# Editing a nanobody against a nuclear transport factor 2 family protein

The nanobody (VHH) covered a helix near the target's N-terminus and the β-strand surface beside it, a patch where glutamines lie among aliphatic side chains. The target was a nuclear transport factor 2 family protein from Nonomuraea typhae, and the sequence used may be one domain of it.

Target sequence: MTTDNLSIVQQALAALVQTGDVDALAPLLTEDFVHHRPDASATKTEWLDAVRAALKHIDGMQVEVQHVLASGDHVVMHSRRWLPGAEPGIVVVDVWRFDEGRIAEAWEIIEPVSRAAEHLSWWDIR

Starting binder: EVQLVESGGGLVQAGGSLRLSCVASGISVEKKALAWYRQPPGNERDWVATIAGNIIMRADSVKGRFTVSRDNAKNTLYLQMNSLEPEDTATYYCWDYKNKIWGQGTLVTVSS

Structure prediction before any mutation:
């Protein structure tokens, strides 16, 4: 099975961890790359700047990948992330769409574990 | 300068367990991005698991059965393989993402 898209994700994570250099990600993204959160979208430059800023605040963060799935031109990663001593942390789902071996589009969903129960009000029909 | 040496392979019955070791020299396994790959006979190398700093990732096919860990004092990366299946038969390799270095591999054969 070819896992070219999955291996690109792993190379990106490895490069970022080992160098701390967000610029190592740029060649892996298309020039028209767009990153989506539920409430906002970011261009390639905006997203890389946001990642750079975030790395300053997440030193020591642990990441446990629960699932990584590749299907067609998409890769989905489901992970738990936390800072030791500041648990329980967050759950993150990342969806990446690839175009000819580069990441063209990404979606990120973050769920703070401590606030997950607040969603139960959606189901409360009292 | 950088060298990775795998060991621990062998013949095992389906359902059995093995622990593979990857001893590193020229680098420290602490805080580095390292991976296990495997190459089934006559096939391409397939990703098995990655440990990168505080990130651990495993292929779905081995999730729940394989565990990656490291021992910084012995400068060694481990792959604990449980509930082995014949499909797990392969030569297992350790990979250093930064230096792009493979180990020599260790053969695992799982018989039914």
């Amino acid at each position: 099975m070819t896992t070219d898209n999955l291996s690109i994700v792993q190379q990106a994570l490895a490069a970022l961890v080992q160098t701390g250099d967000v610029d190592a990600l740029a060649p892996l993204l298309t020039e028209d790359f767009v990153h989506h959160r539920p409430d906002a979208s970011a261009t390639k430059t905006e997203w890389l700047d946001a990642v750079r800023a975030a790395l300053k605040h997440i030193d020591g963060m642990q990441v446990e990948v629960q699932h990584v799935l590749a299907s067609g031109d998409h890769v989905v990663m489901h992970s738990r992330r936390w800072l030791p001593g500041a648990e329980p942390g967050i759950v993150v789902v990342d969806v990446w769409r690839f175009d000819e071996g580069r990441i063209a589009e990404a979606w990120e969903i973050i769920e703070p574990v401590s606030r997950a129960a607040e969603h139960l009000s959606w189901w409360d029909i009292r | 300068e950088v060298q990775l040496v795998e060991s621990g392979g062998g013949l095992v019955q389906a359902g059995g367990s093995l622990r593979l070791s990857c001893v590193a020299s020229g680098i420290s396994v602490e805080k580095k991005a390292l991976a296990w790959y495997r190459q089934p006979p006559g096939n391409e190398r397939d990703w098995v698991a990655t440990i990168a700093g505080n990130i651990i990732m495993r292929a779905d096919s081995v999730k729940g059965r394989f565990t990656v860990s490291r021992d910084n004092a012995k400068n060694t990366l481990y792959l604990q393989m449980n509930s082995l299946e014949p499909e797990d038969t392969a030569t297992y390799y350790c990979w250093d993402y930064k230096n792009k270095i493979w180990g020599q591999g260790t053969l695992v054969t799982v018989s039914s």

Structures and outcomes alike were computed rather than measured, with each effect judged by comparing predicted interfaces. Numbering is sequential along each chain and follows no antibody scheme.

At the start, binder A33, A52, Y97 and K98 faced the target helix, while binder residues 54 to 57 ran along the strand, making backbone hydrogen bonds with target V63 and V65. From the binder's framework, W47 bridged helix and strand, and K63 bonded to the backbone of target Q66. Each variant was compared with the baseline, the best design up to that point.

## G53V+N54S

In the binder's CDR2, G53 grazed target V17, while N54 hydrogen-bonded to target Q62 and the backbones of M61 and V63. G53V+N54S in the binder weakened predicted binding. The variant could not be placed reliably, so any explanation is tentative, but serine may have been too short to keep the asparagine's side-chain bonds. The starting design remained the baseline.

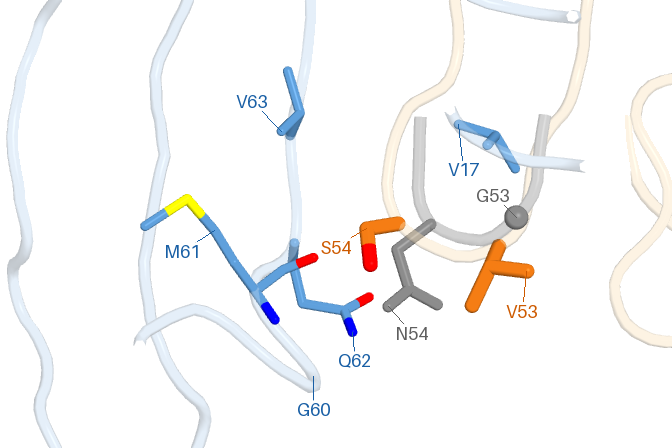
G53V+N54S laid onto the earlier pose near target V17, M61, Q62 and V63, with old side chains gray, new ones orange and target residues blue. These views use one predicted model apiece and draw its polar contacts as dashes; only those that persist from model to model count as bonds in the text.

## A33Y+R58Q

Binder A33, in CDR1, rested against target A14 and Q18, and binder R58, in CDR2, skimmed target V68. Swapping in A33Y+R58Q left a weaker predicted binder, and the pair was dropped. No trustworthy pose emerged. Tyrosine may have crowded the helix, although its effect could not be separated from that of R58Q.

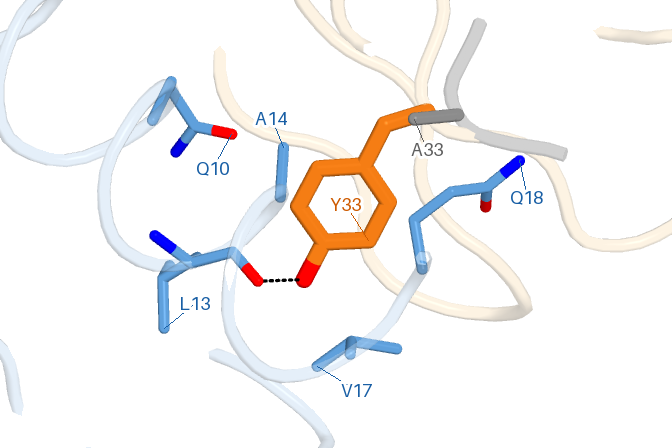
Binder A33Y beside target Q10, L13, A14, V17 and Q18.

## Y97F

Binder Y97, in CDR3, lay against target A14. With Y97F, predicted binding improved, and the edit entered the baseline. The new ring contacted target Q10 and Q11 as well as A14, and binder T50 gained a hydrogen bond to target Q10. Removing the hydroxyl probably let the ring settle along the glutamines, whose methylene groups offer some nonpolar surface.

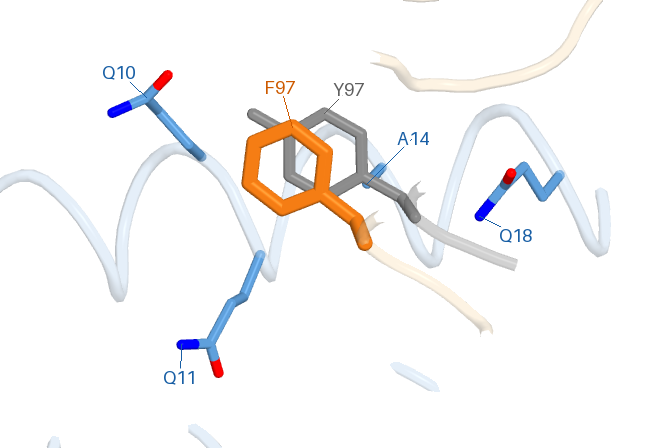
Binder Y97F beside target Q10, Q11, A14 and Q18.

## A33S+T50P

Binder A33 touched target A14 and bonded through its backbone to target Q18, while T50, in CDR2, hydrogen-bonded to target Q10. A33S+T50P greatly weakened predicted binding and was not kept. The variant had no dependable placement. Proline lacks both threonine's hydroxyl and a backbone NH, so it may have disturbed the binder's own strand, though the serine could also have contributed.

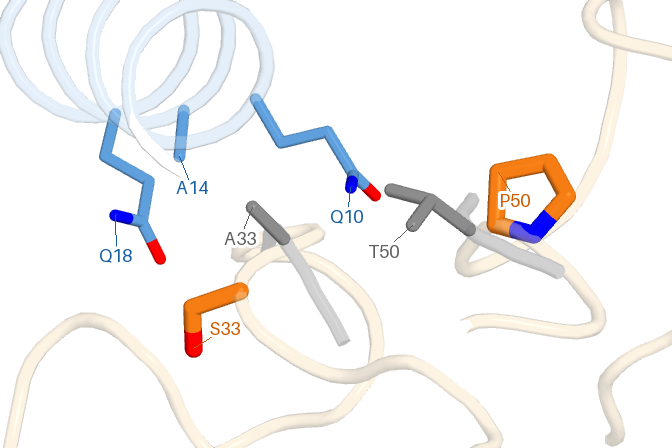
Binder A33S+T50P laid onto the earlier pose near target Q10, A14 and Q18.

## T50F+A52V

Binder T50 still held its hydrogen bond to target Q10, and A52, also in CDR2, only just reached target V17. Swapping in T50F+A52V gave a stronger predicted binder, and both edits joined Y97F in the baseline. F50 leaned on target Q10 and L13, and V52 met target L13, A14 and V17. The added nonpolar contact along the helix apparently outweighed the hydrogen bonds to target Q10 lost from binder T50 and W47.

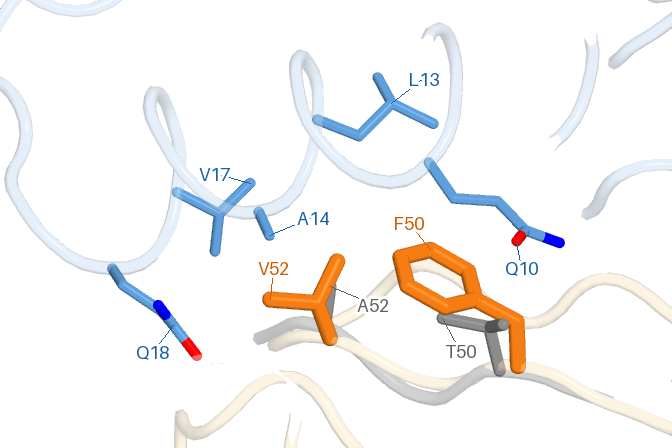
Binder T50F+A52V beside target Q10, L13, A14, V17 and Q18.

## F50G+I55H

Binder F50 covered target Q10 and L13, and I55, in CDR2, sat against target L13 and V63. Under F50G+I55H, predicted binding suffered heavily, and the baseline stood. The pose was too uncertain to read. Removing a ring while making a second hydrophobic residue polar plausibly stripped away the packing around target L13.

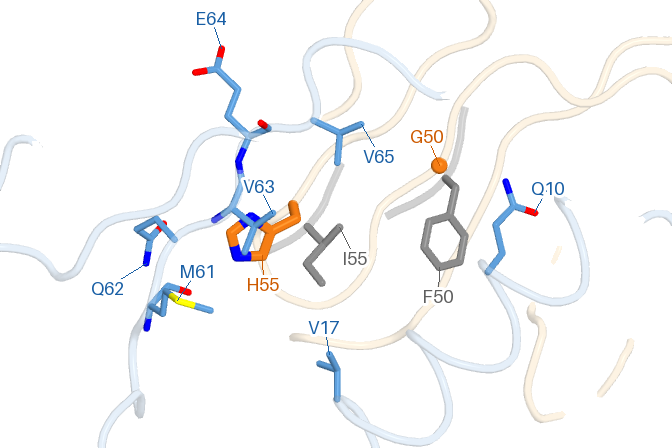
Binder F50G+I55H laid onto the earlier pose near target Q10, V17, V63 and V65.

## A33I+V52A

Binder A33 contacted target A14 and Q18, and binder V52 spanned target L13, A14 and V17. A33I+V52A sharply weakened predicted binding and was discarded. I33 reached target A14, V17 and Q18, and binder K98 picked up Q18, but A52 retained only target V17. Bulk added at position 33 seemingly could not replace bulk removed at 52, and may itself have fitted poorly.

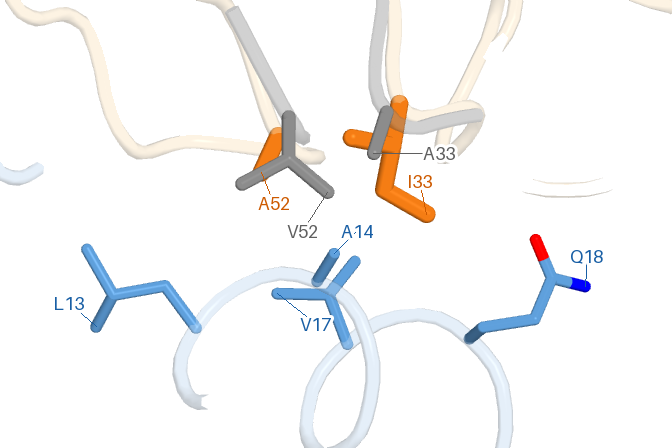
Binder A33I+V52A beside target L13, A14, V17 and Q18.

## G53D+N54H

Binder G53 made faint contact with target V17, while N54 lay on target Q62 and bonded to the backbones of M61 and V63. Swapping in G53D+N54H produced a stronger predicted binder, which became the baseline. D53 pressed against target V17, and H54 kept contact with Q62 and hydrogen-bonded to the V63 backbone.

Elsewhere, binder F97 regained a contact with target Q11, while binder F50, V52 and K63 lost packing against target L13, A14 and Q66, respectively. The edited turn may have fitted better between helix and strand, but these mixed changes did not single out either edit.

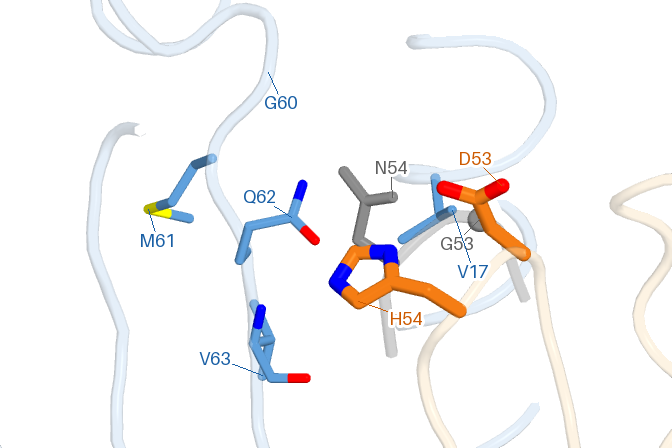
Binder G53D+N54H beside target V17, M61, Q62 and V63.

## V52A+F97E

Binder V52 now touched target L13, V17 and Q18, and binder F97 lay across target Q10 and Q11. With V52A+F97E, predicted binding fell steeply, and neither edit was kept. A52 merely brushed target A14 and V17, and E97 scarcely reached target S7, Q11 and A14. Loosening two nonpolar contacts with the helix at once was the likely cause.

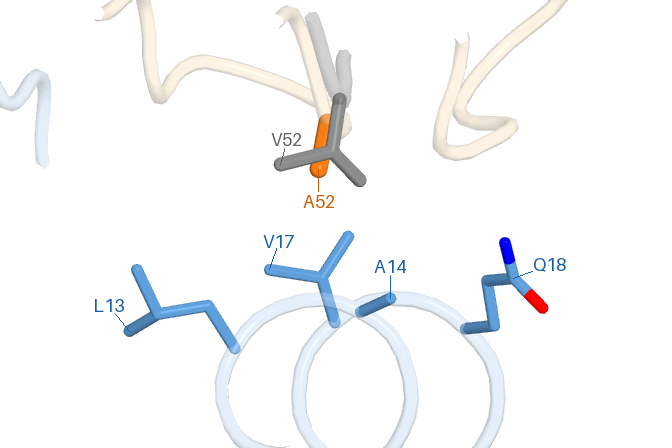
Binder V52A beside target L13, A14, V17 and Q18.

## K31Y+F97L

Binder K31, in CDR1, grazed target Q18, while F97 covered target Q10 and Q11. K31Y+F97L weakened modelled binding, so the baseline stayed. The backbone hydrogen bond to target Q18 passed from binder A33 to Y31, and binder V52 gained target A14, but L97 held only target Q11. Leucine may have covered the glutamines less well than a flat ring, though its effect was not isolated.

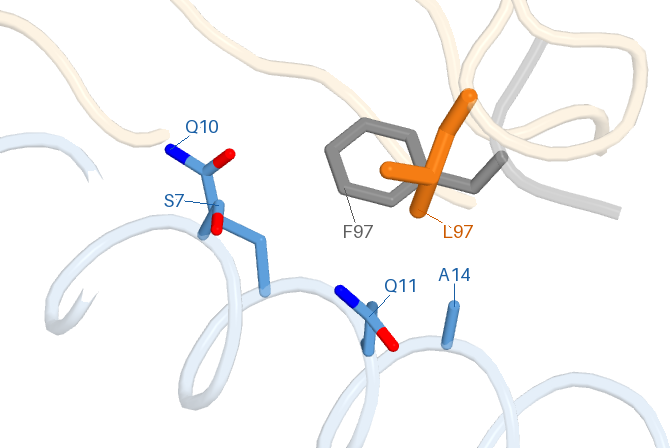
Binder F97L beside target S7, Q10, Q11 and A14.

## M57W

Binder M57, in CDR2, nestled against target V65 and V68. Swapping in M57W left a much weaker predicted binder, and methionine was retained. Tryptophan kept both valines and added target L6, V9, Q10 and M77, while binder A33, F50 and H54 also gained contacts. However, binder W47 lost target L6 and V68, and H54 lost its bond to the target V63 backbone. The bulky indole probably won its contacts by displacing more useful ones.

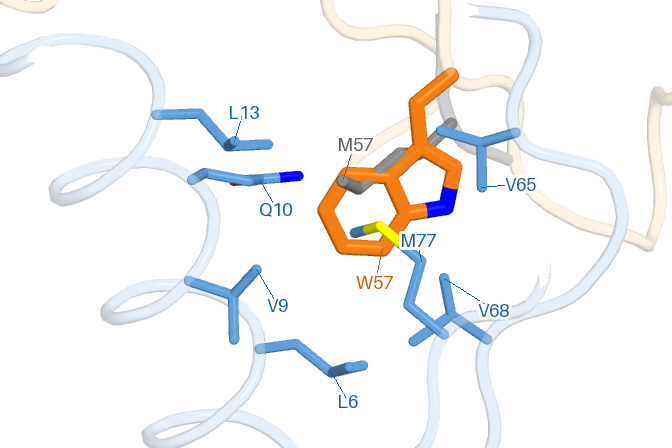
Binder M57W among target L6, V9, Q10, V65, V68 and M77.

## I56T+F97P

Binder I56, in CDR2, made only glancing contact with target V65, and F97 rested on target Q10 and Q11. Under I56T+F97P, predicted binding suffered badly, and the pair was set aside. T56 stayed marginal and P97 hardly reached target Q11, although binder I55 gained target V17. Losing the ring and constraining the CDR3 backbone seemed the likelier cause, but I56T could not be excluded.

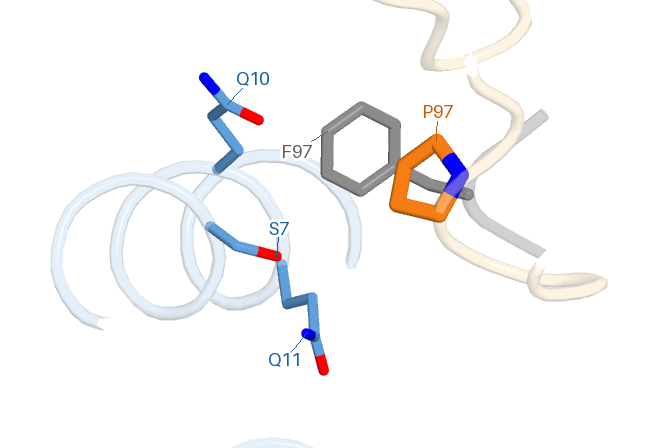
Binder F97P beside target S7, Q10 and Q11.

## K32Y

Binder K32, in CDR1, lay just within reach of target Q18. K32Y left predicted binding about as it was, and the baseline kept lysine. Tyrosine made the same faint contact, suggesting that this side chain sat at the rim of the interface, where neither a charge nor a ring mattered much.

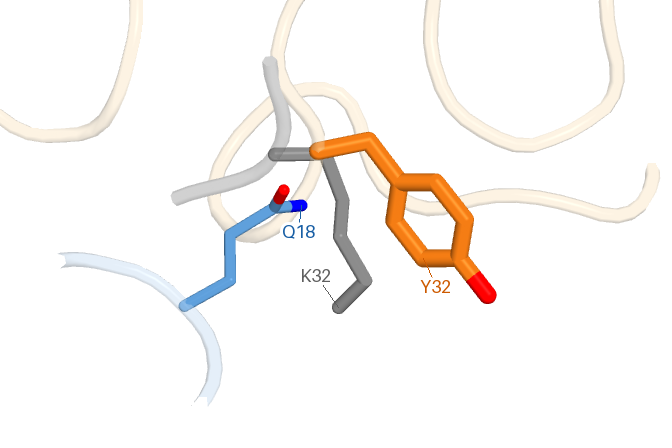
Binder K32Y beside target Q18.

## K32N+V52M

Binder K32 skimmed target Q18, and V52 fitted against target L13, V17 and Q18. Swapping in K32N+V52M gave a far weaker predicted binder, which was not carried forward. N32 remained peripheral, and M52 contacted target L13, A14 and V17. Binder W47 gained target Q10, but binder A33 lost its bond to target Q18 and D53 left target V17. The longer methionine may have pushed its neighbours off the helix.

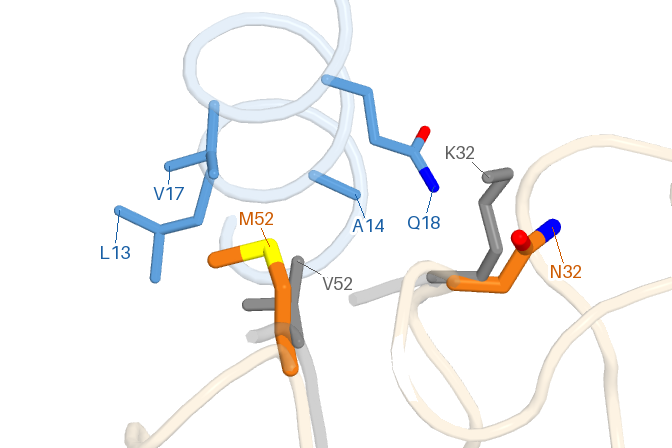
Binder K32N+V52M beside target L13, A14, V17 and Q18.

## F50L

Binder F50 leaned on target Q10. With F50L, predicted binding dropped sharply, so phenylalanine stayed. Leucine still touched target Q10, as binder W47 now did too, but binder V52 lost target Q18 and D53 lost target V17. Hydrophobicity alone was apparently insufficient here, and the ring's size and shape may have helped seat the rest of CDR2.

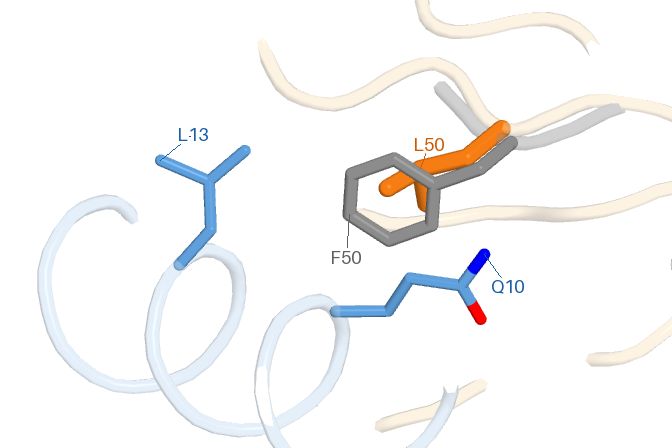
Binder F50L beside target Q10 and L13.

## F50S+F97N

Binder F50 and F97 both met target Q10, and F97 also covered target Q11. F50S+F97N greatly weakened predicted binding and was dropped. S50 touched and hydrogen-bonded to target Q10, while N97 only brushed target S7, Q10 and Q11. Binder V52 traded target V17 and Q18 for A14, and the backbone bond to Q18 moved from binder A33 to K31. A new hydrogen bond seemingly could not make up for the missing rings.

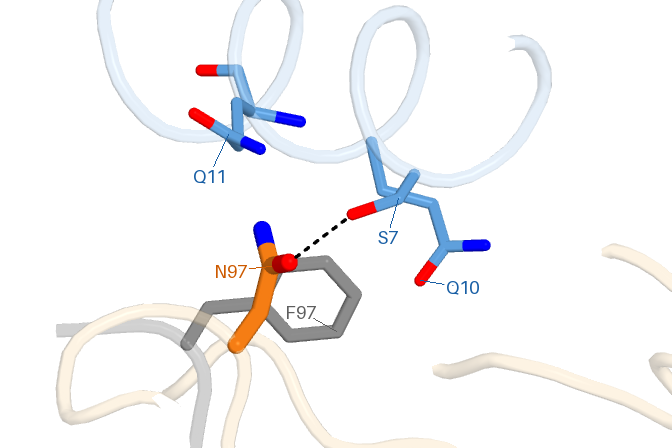
Binder F97N beside target S7, Q10 and Q11.

## F50Y+R58N

Binder F50 rested on target Q10, and R58 grazed target V68. Swapping in F50Y+R58N left a roughly equal predicted binder, and the baseline was unchanged. Y50 contacted target Q10 and L13 and hydrogen-bonded to the Q10 backbone, while N58 remained marginal. Keeping an aromatic ring probably preserved the fit, with no evident net gain from the extra bond.

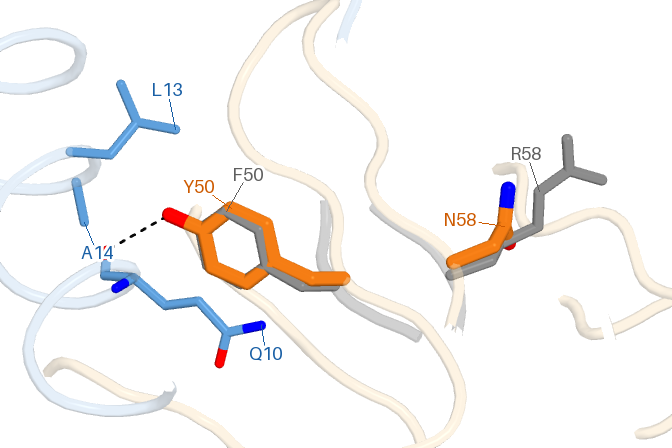
Binder F50Y+R58N with target Q10, L13 and A14.

## K32T

Binder K32 had only its light contact with target Q18. Under K32T, predicted binding was essentially unaffected, and the edit was not adopted. Threonine was just as peripheral, and the backbone bond to target Q18 shifted from binder A33 to K31, apparently an even exchange.

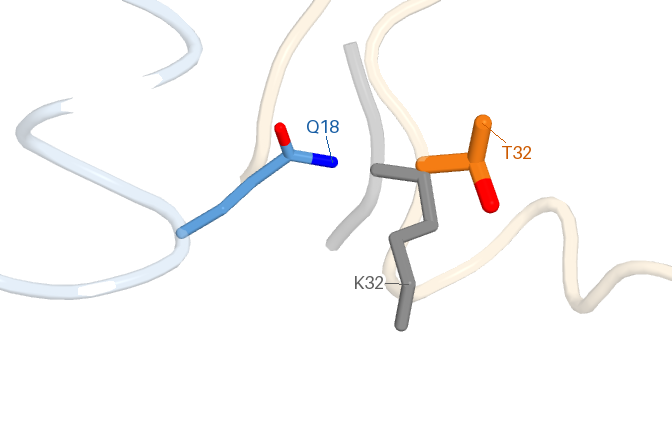
Binder K32T beside target Q18.

## The design with T50F+A52V+G53D+N54H+Y97F

The best design overall combined Y97F, T50F+A52V and G53D+N54H. It was predicted to bind far better than the starting design, with moderate confidence in the modelled interface.

Final binder: EVQLVESGGGLVQAGGSLRLSCVASGISVEKKALAWYRQPPGNERDWVAFIVDHIIMRADSVKGRFTVSRDNAKNTLYLQMNSLEPEDTATYYCWDFKNKIWGQGTLVTVSS

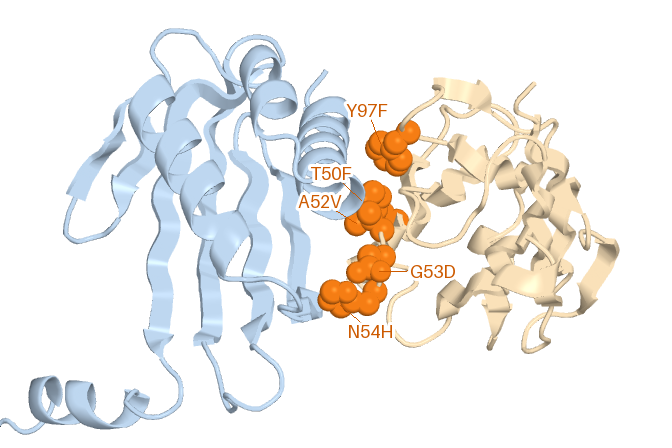
The whole final complex, with the target pale blue, the binder pale orange and side chains that differ from the start as orange spheres.

## What the predictions favored against this target

Along the target helix, the predictions favored closely fitted nonpolar side chains. Binder position 50 called for an aromatic ring against target Q10: phenylalanine served, tyrosine was tolerated alongside R58N, and leucine was far worse. At binder position 97, phenylalanine over target Q10 and Q11 outperformed tyrosine, and every variant without a ring there lost ground, though each carried a second edit.

Valine suited binder position 52, against target L13, V17 and Q18, and alanine suited position 33, close to target A14 and Q18. Smaller or longer residues at 52, and larger or polar ones at 33, were disfavored, although all that evidence came from paired edits.

Toward the target strand, the favored binder paired D53 with H54, kept I55 against target L13 and V63, and kept M57 against target V65 and V68. Framework W47 and K63 also contacted the target but were never edited. Binder position 32 accepted tyrosine or threonine with little change.

The predictions argued against removing the rings, against the variants with proline at binder 50 or 97, and against tryptophan at 57, which touched more of the target yet greatly weakened predicted binding.